The target was YdjP, a protein of the α/β hydrolase superfamily. Its binding site consisted of an exposed β-strand flanked by helices and loops, with charged residues bordering leucine-rich patches.

Target sequence: MPPLTFDQARHLDVDGGRIAYYETGTGSRPIVWVHGLPLDSRSWAAQKEFFDPHARNVFLDLRGYGASDKLPPNVGSVTALYTADLAALITHLRLDSPTVVGFASAGHVALRFAAQHPQLLGKLAVLNGSPKFRRSDDWPHGFDDAGIAHFTDAAREGGIEGITDAVLDPDLVFADVDTARATELGSWFSEMSYNAGVETLLGFFDNISLDDDRHLLPAITVPTLVMSSTIGQEVPSSVSLHLRQTIPQARLAELPGTDHFAFATRPDLVNTLLHSFINDRPTPDH

Starting minibinder sequence: MKSVKVELDKKDEEFDKIFEKYYDKAVKLRRELHEDDGDDVVVMIFAYEVPDEDGDVIYVFEFVYMKLNDDGFLEPIELTKEDLEKIK

The predicted pose of the binder on its target:
């Protein structure tokens, strides 16, 4: 199955722009896939191949990414905008109790969405996501000011090339794959990053990263799967443990390896976990 | 044994510390079960509530160690008594 291409995109008018989305698959169970920084819906190629015979797949390009319009000027909260876009898409397509899958920065979007719109989804899956990406006195996880400056300085000094190299540093995001595979994924993901552009990527570091949605977690009442890489640079296992402890119907899967992009580097594990979770099947051993 | 169950009293003021301790032990055991093959082992963590005999809530954490089978599905790994003792 070939990956998605932009000419397959459909569009929905939303507040201040248009979002692109893609519908694939021959199954009846709806799954909504929300990519993270710096990617777009094409990054879900391994999931599309696996789930097309089992599901009705809906892939969303967040504003600024893929085939969607750029973020509007003077946007207040990007997380709020993305959450509203996701709700608008699910409503427009009249999806019946979809599973929403959010990766990393879109894991945050998915968490807020599930808390604010519990009637619009049936299940939530989050891979390496967090309710709060910046450290504070009561939250020792995520980026400190120097960590954020690393990326914003890379953008200032090197433009799109600089920030792309920083966010896709193979020592950070492909540490557990062989060099040939890391090069292949890195080149492919870099193209998505270049397509998004520097202002879009700064939307995470200058906007989304400032959000703290920990207070919303208890309101996530749907069944929730939290998938965590063993060593997540942006989202350590301790964040995923916090999600498990605070979301009432959460279960946690601790994945082996250090790969941030586990959906691409270990689709064998991620696809099987999601397939079992989406189909309401008990995990083995009860 | 295919899983490890840990019972925690939700009324315990140290609940988060106790849970984190068992979580750390569970992740450490994953590495020891398959030192050369640990890349194929997922630790699933389930949580559910059961009433005790007084009607209070006991919080149960269940740890299941899963490995990909030849058909591409995750299946549980059998744990020895020694393995269980490393967590409990």
């Amino acid at each position: 199955m070939p990956p998605l291409t932009f000419d397959q995109a459909r569009h929905l008018d939303v507040d201040g722009g248009r979002i692109a989305y893609y519908e694939t698959g021959t199954g009846s169970r709806p799954i909504v896939w929300v990519h993270g920084l710096p990617l777009d819906s094409r990054s879900w190629a391994a999931q599309k191949e696996f789930f097309d015979p089992h599901a009705r797949n809906v892939f969303l390009d967040l504003r600024g990414y893929g085939a969607s319009d750029k973020l509007p000027p003077n946007v207040g909260s990007v997380t709020a905008l993305y959450t509203a876009d996701l709700a608008a898409l699910i409503t427009h397509l009249r999806l019946d109790s979809p599973t929403v899958v959010g990766f990393a920065s879109a894991g945050h979007v998915a968490l807020r969405f599930a808390a604010q719109h519990p009637q619009l989804l049936g299940k939530l899956a989050v891979l390496n996501g967090s309710p709060k990406f910046r450290r504070s006195d009561d939250w020792p996880h995520g980026f400190d000011d120097a960590g954020i400056a690393h990326f914003t300085d890379a953008a200032r000094e090197g433009g799109i090339e600089g920030i792309t190299d920083a966010v896709l540093d193979p020592d950070l995001v492909f540490a557990d794959v062989d060099t040939a595979r890391a090069t292949e994924l890195g080149s492919w993901f870099s193209e998505m990053s270049y397509n998004a552009g520097v202002e879009t990527l700064l939307g995470f570091f200058d906007n989304i990263s400032l959000d703290d949605d920990r207070h919303l977690l208890p309101a996530i009442t749907v069944p929730t799967l939290v998938m965590s890489s063993t060593i997540g640079q942006e989202v350590p296992s301790s964040v995923s443990l916090h999600l498990r402890q605070t979301i009432p119907q959460a279960r946690l899967a601790e994945l082996p390896g250090t790969d941030h992009f586990a959906f691409a580097t270990r689709p064998d594990l991620v696809n099987t976990l999601l397939h079992s979770f989406i189909n309401d099947r008990p995990t083995p051993d009860h | 044994m295919k899983s490890v169950k840990v019972e925690l009293d939700k009324k315990d003021e140290e609940f988060d510390k106790i849970f984190e301790k068992y979580y750390d032990k569970a992740v450490k055991l994953r590495r020891e079960l398959h030192e050369d093959d640990g890349d194929d082992v997922v630790v699933m963590i389930f949580a559910y509530e059961v009433p005790d005999e007084d009607g209070d809530v006991i919080y149960v954490f269940e740890f299941v160690y899963m490995k990909l089978n030849d058909d591409g599905f995750l299946e549980p790994i059998e744990l020895t008594k020694e393995d269980l003792e490393k967590i409990k």

The binder had 88 residues, so all higher residue numbers belong to the target. Its second strand paired with the target's strand through backbone hydrogen bonds from Val43 to Glu254 and from Ile45 to Leu252. Its first helix lay across Leu241, Glu254 and Pro256, while Leu68 and Leu74 met the target helix carrying Leu269 and Leu273.

All structures and binding changes described here came from computational prediction, with nothing measured in the lab. Each variant was made from, and compared with, the best design so far, called the parent.

## Variant 1: Strands 3 and 4

With Tyr59→Gln + Phe61→Leu + Gly72→Leu, the modelled interface improved. Gly72 had only grazed the target's Thr272, whereas Leu72 made a backbone hydrogen bond to it. Positions 59 and 61 had no lasting target contact before or after, though binder Tyr48 and Glu62 now reached His286. No single substitution could be credited, and all three were carried forward.

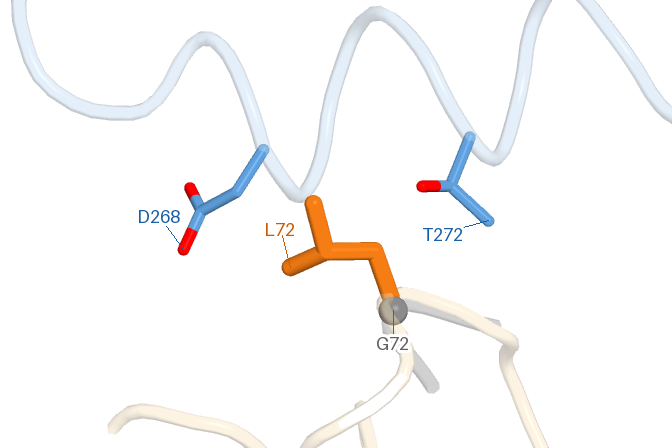
Gly72→Leu is shown near target Asp268 and Thr272, with the old side chain in gray, the new in orange and target residues in blue. Only one of the repeated predictions is pictured each time, with dashes for its possible hydrogen bonds; the discussion ignores those that don't recur across predictions.

## Variant 2: Helix 1 and strand 2

Computed binding went up with Tyr23→Phe + Ile45→Val + Phe46→Asp. Phe23 stayed against Leu241 and Leu252 and added Ser237; a ring without a hydroxyl may suit this largely nonpolar patch. Val45 preserved the strand pairing. Asp46 gave up Thr283 but remained beside Arg251, where a negative charge is plausibly welcome. This variant became the parent.

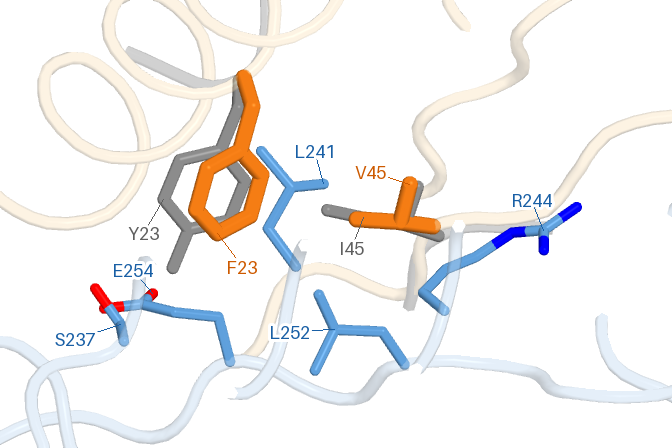
Tyr23→Phe and Ile45→Val are shown with target Ser237, Leu241 and Leu252.

## Variant 3: Positions 27, 42 and 62

Val27→Ile + Val42→Leu + Glu62→Gln was predicted to be harmless but brought no gain. Ile27 met Glu254 as valine had, and the longer Leu42 reached Leu269 as well as Leu255. Gln62 lost the hydrogen bond to His286. These small changes may have cancelled out, and the parent was kept.

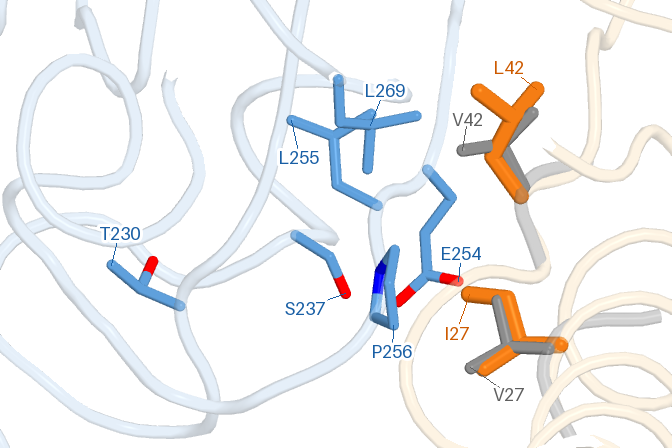
Val42→Leu and Val27→Ile appear beside target Glu254, Leu255 and Leu269.

## Variant 4: Positions 30, 68 and 72

After Arg30→His + Leu68→Met + Leu72→Arg, the modelled interface deteriorated sharply. From the binder's helix, Arg30 had formed a salt bridge with Glu254, hydrogen-bonded to Thr230 and lain along Leu255 and Pro256. The shorter histidine kept none of this. Met68 lost Leu269, and the binder shifted, taking Phe23 off Leu241. A new salt bridge from Arg72 to Asp268 evidently could not compensate.

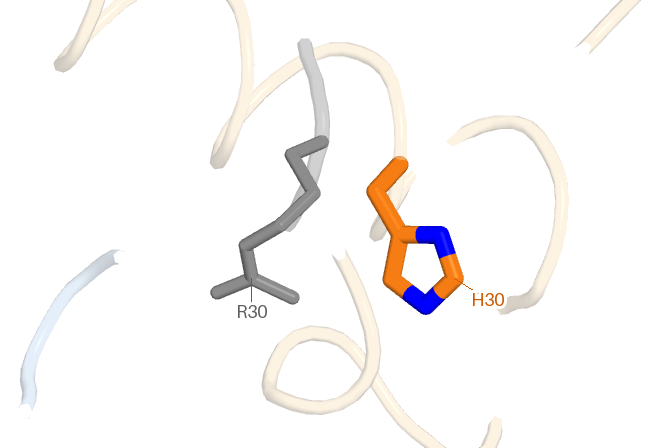
Arg30→His is shown with the old binder laid onto the new pose and no target residue close enough to draw.

## Variant 5: Strands 2 and 4

Val42→Ile + Phe73→Met + Leu74→Thr sent computed binding down. Leu74 had rested against Thr272 and Leu273, but the smaller, more polar threonine only brushed Thr272. Ile42 gained Leu269 and Leu273, and position 73 remained marginal. Lost hydrophobic cover at position 74 was a plausible cause, although Arg30 also lost its bond to Thr230.

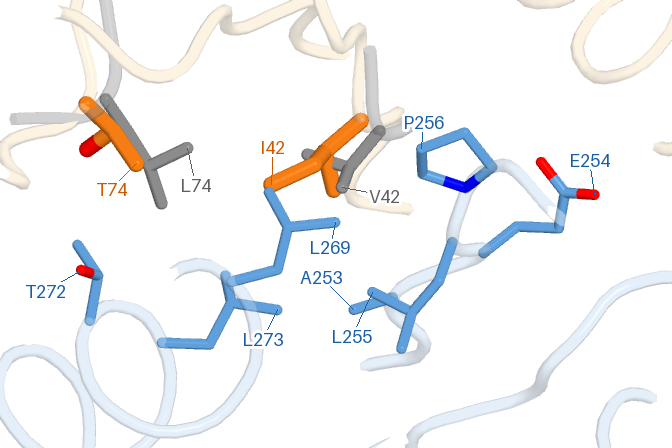
Val42→Ile and Leu74→Thr are drawn with target Leu255, Leu269, Thr272 and Leu273.

## Variant 6: Positions 19, 34 and 47

Phe19→Thr + His34→Trp + Ala47→Glu left computed binding about level. In the binder's helix, Thr19 retained Leu241 but lost Gln245, and the bulky Trp34 gave up histidine's contact with Pro256. Glu47 added a backbone hydrogen bond to Arg244, perhaps offsetting those losses. Variant 2 remained the parent.

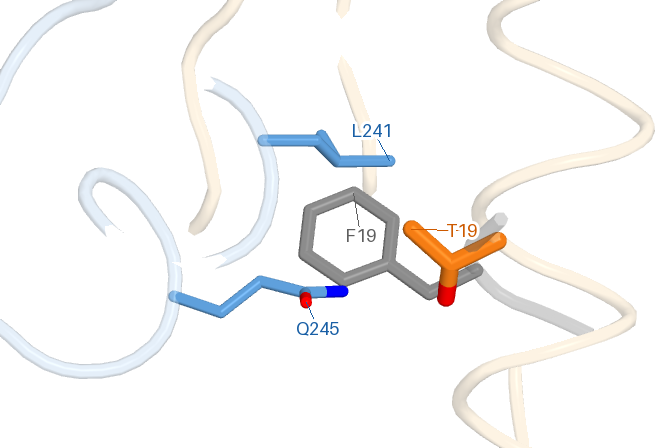
Phe19→Thr is shown near target Leu241 and Gln245.

## Variant 7: Positions 19 and 34

The pair Phe19→Gly + His34→Gln was predicted to be helpful. Gly19 lost Gln245 and scarcely reached Leu241, while Gln34 maintained the contact with Pro256. Elsewhere, binder Gln59 gained a hydrogen bond to Gln245, and Phe23 reached Glu254. Removing the ring may have let neighbouring side chains settle against the target, though neither substitution was tested alone. Both passed into the new parent.

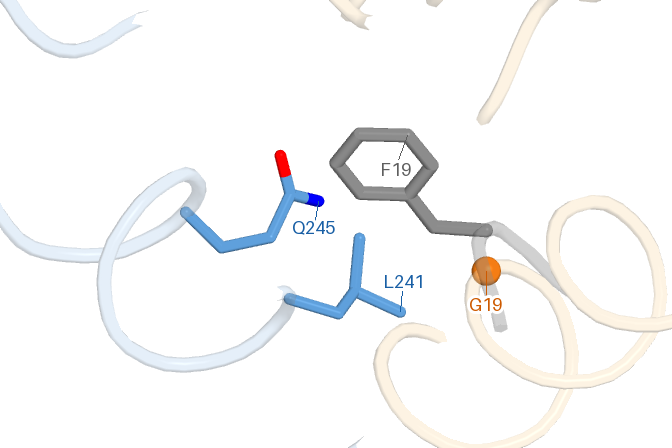
Phe19→Gly is shown near target Leu241 and Gln245.

## Variant 8: Positions 20 and 45

Computed binding went down steeply with Glu20→Ile + Val45→Tyr. Tyr45 kept the backbone bond to Leu252, added contacts with Leu241 and Arg244, and hydrogen-bonded to Gln245. However, Ile20 nearly lost Leu241, Phe23 left Glu254, and Arg30 left Leu255. The large ring may have crowded the binder's helix, so that local gains came at its neighbours' expense.

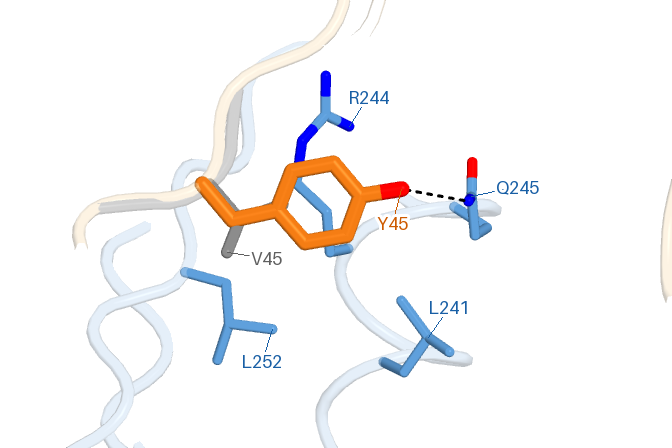
Val45→Tyr appears among target Leu241, Arg244, Gln245 and Leu252.

## Variant 9: Positions 31 and 44

Arg31→Lys + Met44→Ile was predicted to be neutral. Arg31 had only skimmed Ile231, so little was lost when lysine made no stable contact. On the pairing strand, Ile44 kept Ala253 and added Arg251, while Arg30 slipped off Leu255. Neither substitution was retained.

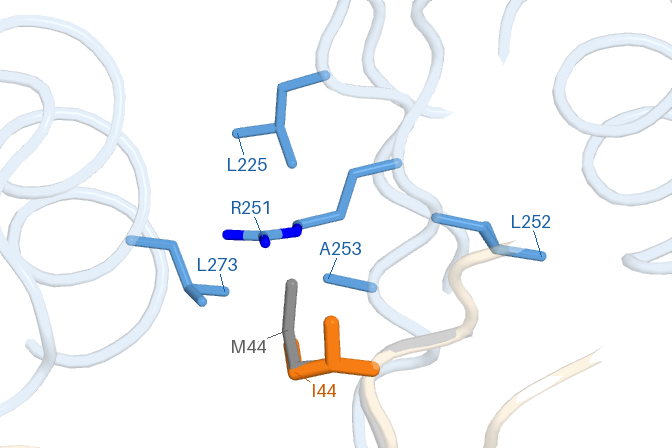
Met44→Ile is drawn with target Arg251, Ala253 and neighbouring residues.

## Variant 10: Positions 30, 34 and 73

The combination Arg30→Pro + Gln34→Val + Phe73→Thr was predicted to be very harmful. Pro30 touched only Pro256 and could not form the salt bridge to Glu254; proline also tends to distort helices. Val34 lost Pro256, Thr73 lost Pro284, and the salt bridge between Asp46 and Arg251 disappeared. The damage thus extended beyond the substituted positions.

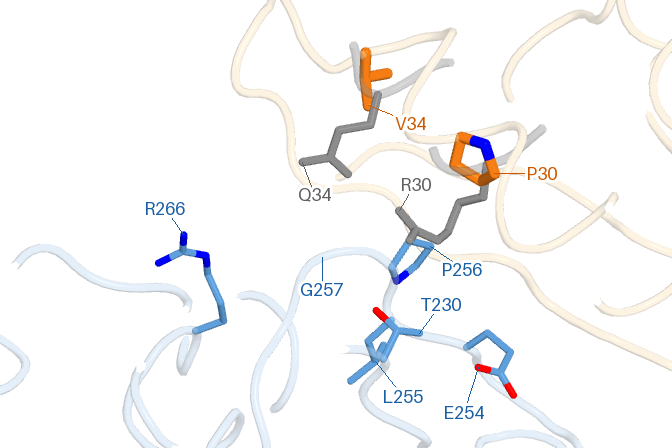
Arg30→Pro and Gln34→Val are shown with target Glu254, Leu255 and Pro256.

## Variant 11: Positions 30 and 40

The modelled interface deteriorated greatly with Arg30→Leu + Asp40→Val. Leu30 still lay against Glu254 and Pro256 but offered no charge. In the binder's loop, Val40 lost both the salt bridge to Arg266 and the contact with Pro256. Leu68 also withdrew from Asp268 and Leu269. Hydrophobic side chains apparently could not stand in for the charge pairs here.

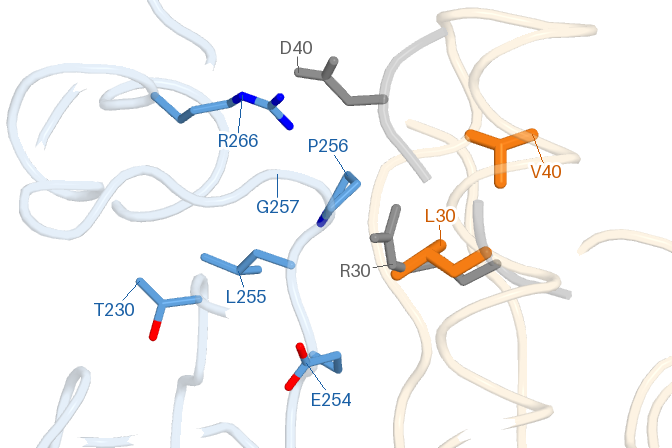
Arg30→Leu and Asp40→Val appear near target Glu254, Pro256 and Arg266.

## Variant 12: Positions 5 and 16

With Lys5→Pro + Asp16→Phe, computed binding hardly moved. Position 5, in the first strand, stayed out of contact. Phe16 reached His242, Gln245 and Thr246, which aspartate had not engaged, while Glu20 moved from Leu241 to Ser238. The contacts did not explain why the added surface brought no benefit, and the parent stayed as it was.

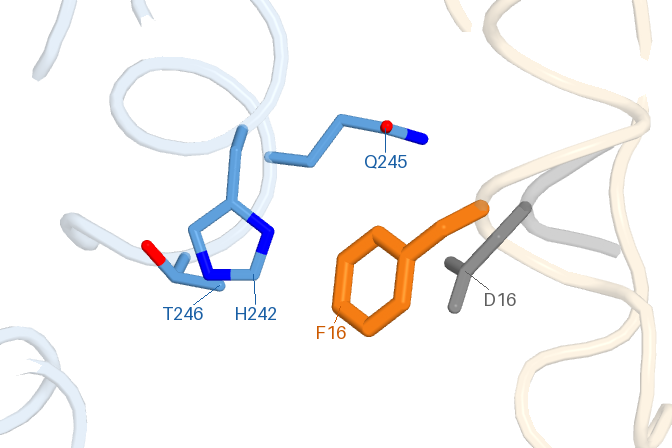
Asp16→Phe is shown beside target His242, Gln245 and Thr246.

## Variant 13: Positions 22, 35 and 43

Tyr22→His + Glu35→Lys + Val43→Asn was predicted to be harmful. Neither helix position engaged the target before or after, and Asn43 kept the backbone bond to Glu254 while adding contact with that residue. Elsewhere, Glu20 lost Leu241 and Gln34 lost Pro256. The cause may have been indirect, such as altered packing within the binder or asparagine's weaker preference for strands.

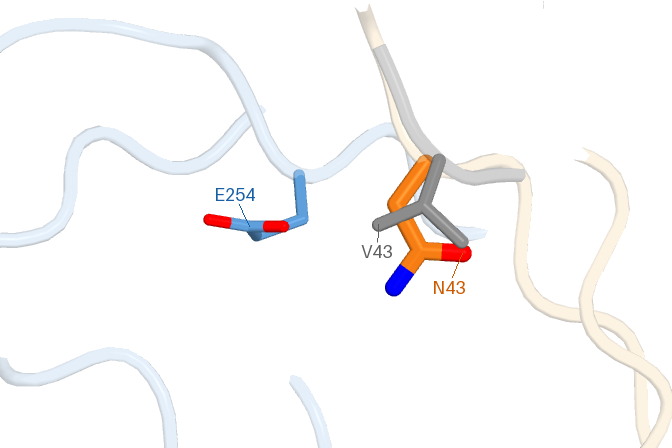
Val43→Asn is drawn with target Glu254.

## Variant 14: Positions 16, 43 and 44

Combining Asp16→Phe + Val43→Asn + Met44→Ile left computed binding essentially unchanged. Phe16 and Ile44 repeated their earlier contacts, and Asn43 formed an extra hydrogen bond to Glu254. Against this, the binder's helix lost contacts with Leu241, Leu255 and Pro256. Asn43 therefore seemed tolerable in this company, but variant 7 remained the parent.

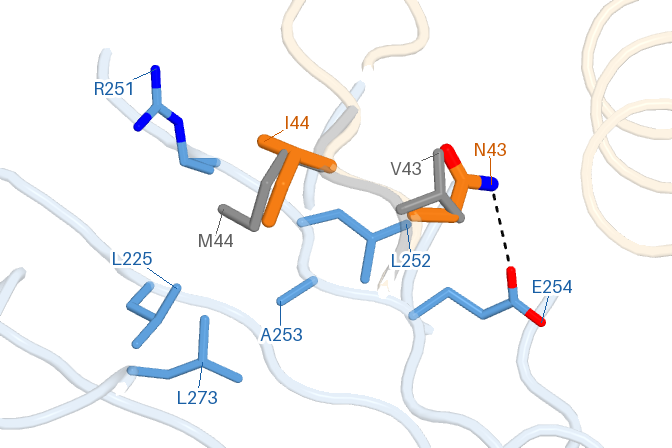
Met44→Ile and Val43→Asn are shown along target Arg251, Leu252, Ala253 and Glu254.

## Variant 15: Positions 30, 31 and 34

Under Arg30→Val + Arg31→Met + Gln34→Phe, the modelled interface deteriorated. Val30 and Met31 both touched Pro256, but the salt bridge to Glu254 was gone. Phe34, like tryptophan and valine before it, made no lasting contact. Asp46 also lost its salt bridge to Arg251. This stretch of the binder's helix seemed better served by polar side chains.

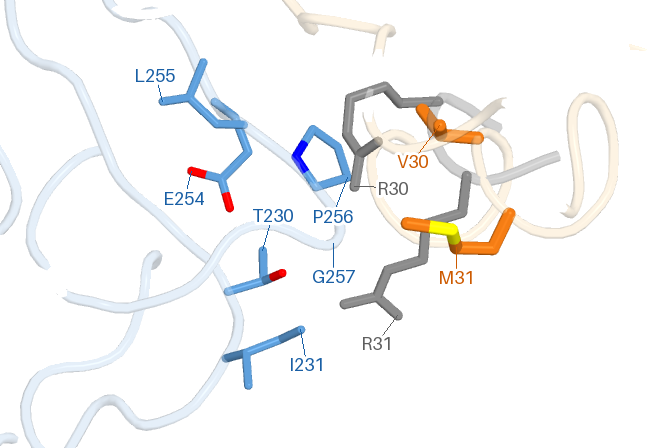
Arg30→Val and Arg31→Met appear with target Ile231, Glu254 and Pro256.

## Variant 16: Positions 23, 30 and 68

Phe23→Arg + Arg30→Met + Leu68→Glu drove computed binding far down. Arg23 took over the salt bridge to Glu254 that Met30 could not make, but abandoned Leu241 and Leu252. Glu68 kept only Thr272, perhaps repelled by Asp268, and the binder shifted. Relocating the charge pair apparently could not make up for the lost hydrophobic contacts.

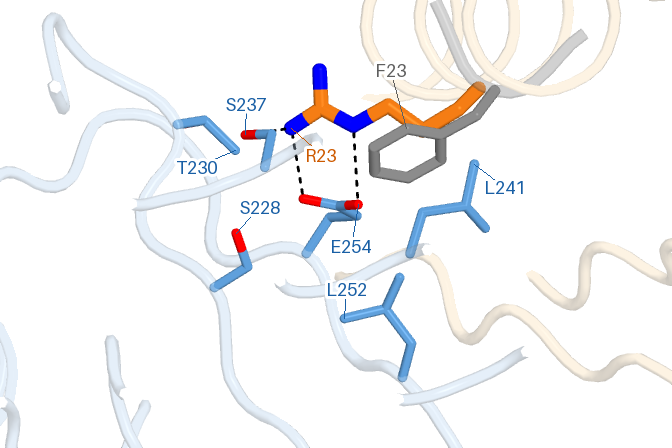
Phe23→Arg is shown with target Ser237, Leu241, Leu252 and Glu254.

## What the predictions favored

Variant 7 was the best design, with a modelled interface greatly improved over the start. It carried Phe19→Gly + Tyr23→Phe + His34→Gln + Ile45→Val + Phe46→Asp + Tyr59→Gln + Phe61→Leu + Gly72→Leu.

Final sequence: MKSVKVELDKKDEEFDKIGEKYFDKAVKLRRELQEDDGDDVVVMVDAYEVPDEDGDVIQVLEFVYMKLNDDLFLEPIELTKEDLEKIK

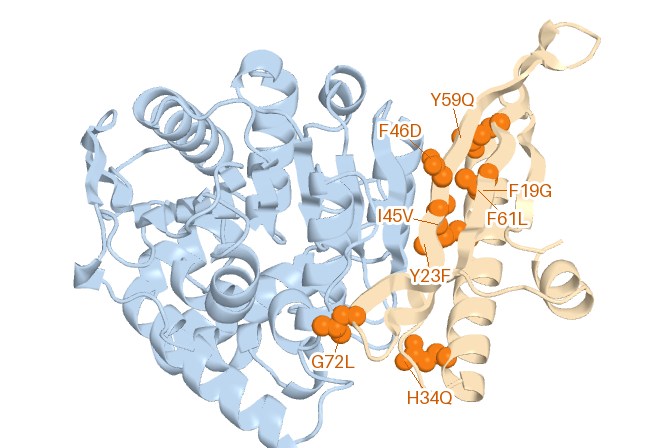
The final complex is shown with the target in pale blue, the binder in pale orange and side chains that differ from the start as orange spheres.

Because substitutions came in groups, the preferences at single positions remained inferences. The predictions favored a binder whose positions 43 and 45 paired backbone to backbone with the target's Glu254 and Leu252, with a compact side chain at 45. Hydrophobic residues flanked this pairing: Phe23 over Leu241 and Leu252, Val42 against Leu255, and Leu68 and Leu74 along the target helix from Asp268 to Leu273.

Around that core, they favored complementary charges, with Arg30 facing Glu254, Asp40 facing Arg266 and Asp46 facing Arg251. Arg30 had the strongest support, since computed binding went down in every variant that replaced it. Glutamine suited position 34 by Pro256 and position 59 by Gln245, and position 19 needed no large side chain. The predictions argued against trading salt bridges for hydrophobic contact, placing a bulky ring at 45, putting charges at 23 or 68, or shrinking 74 to a polar residue.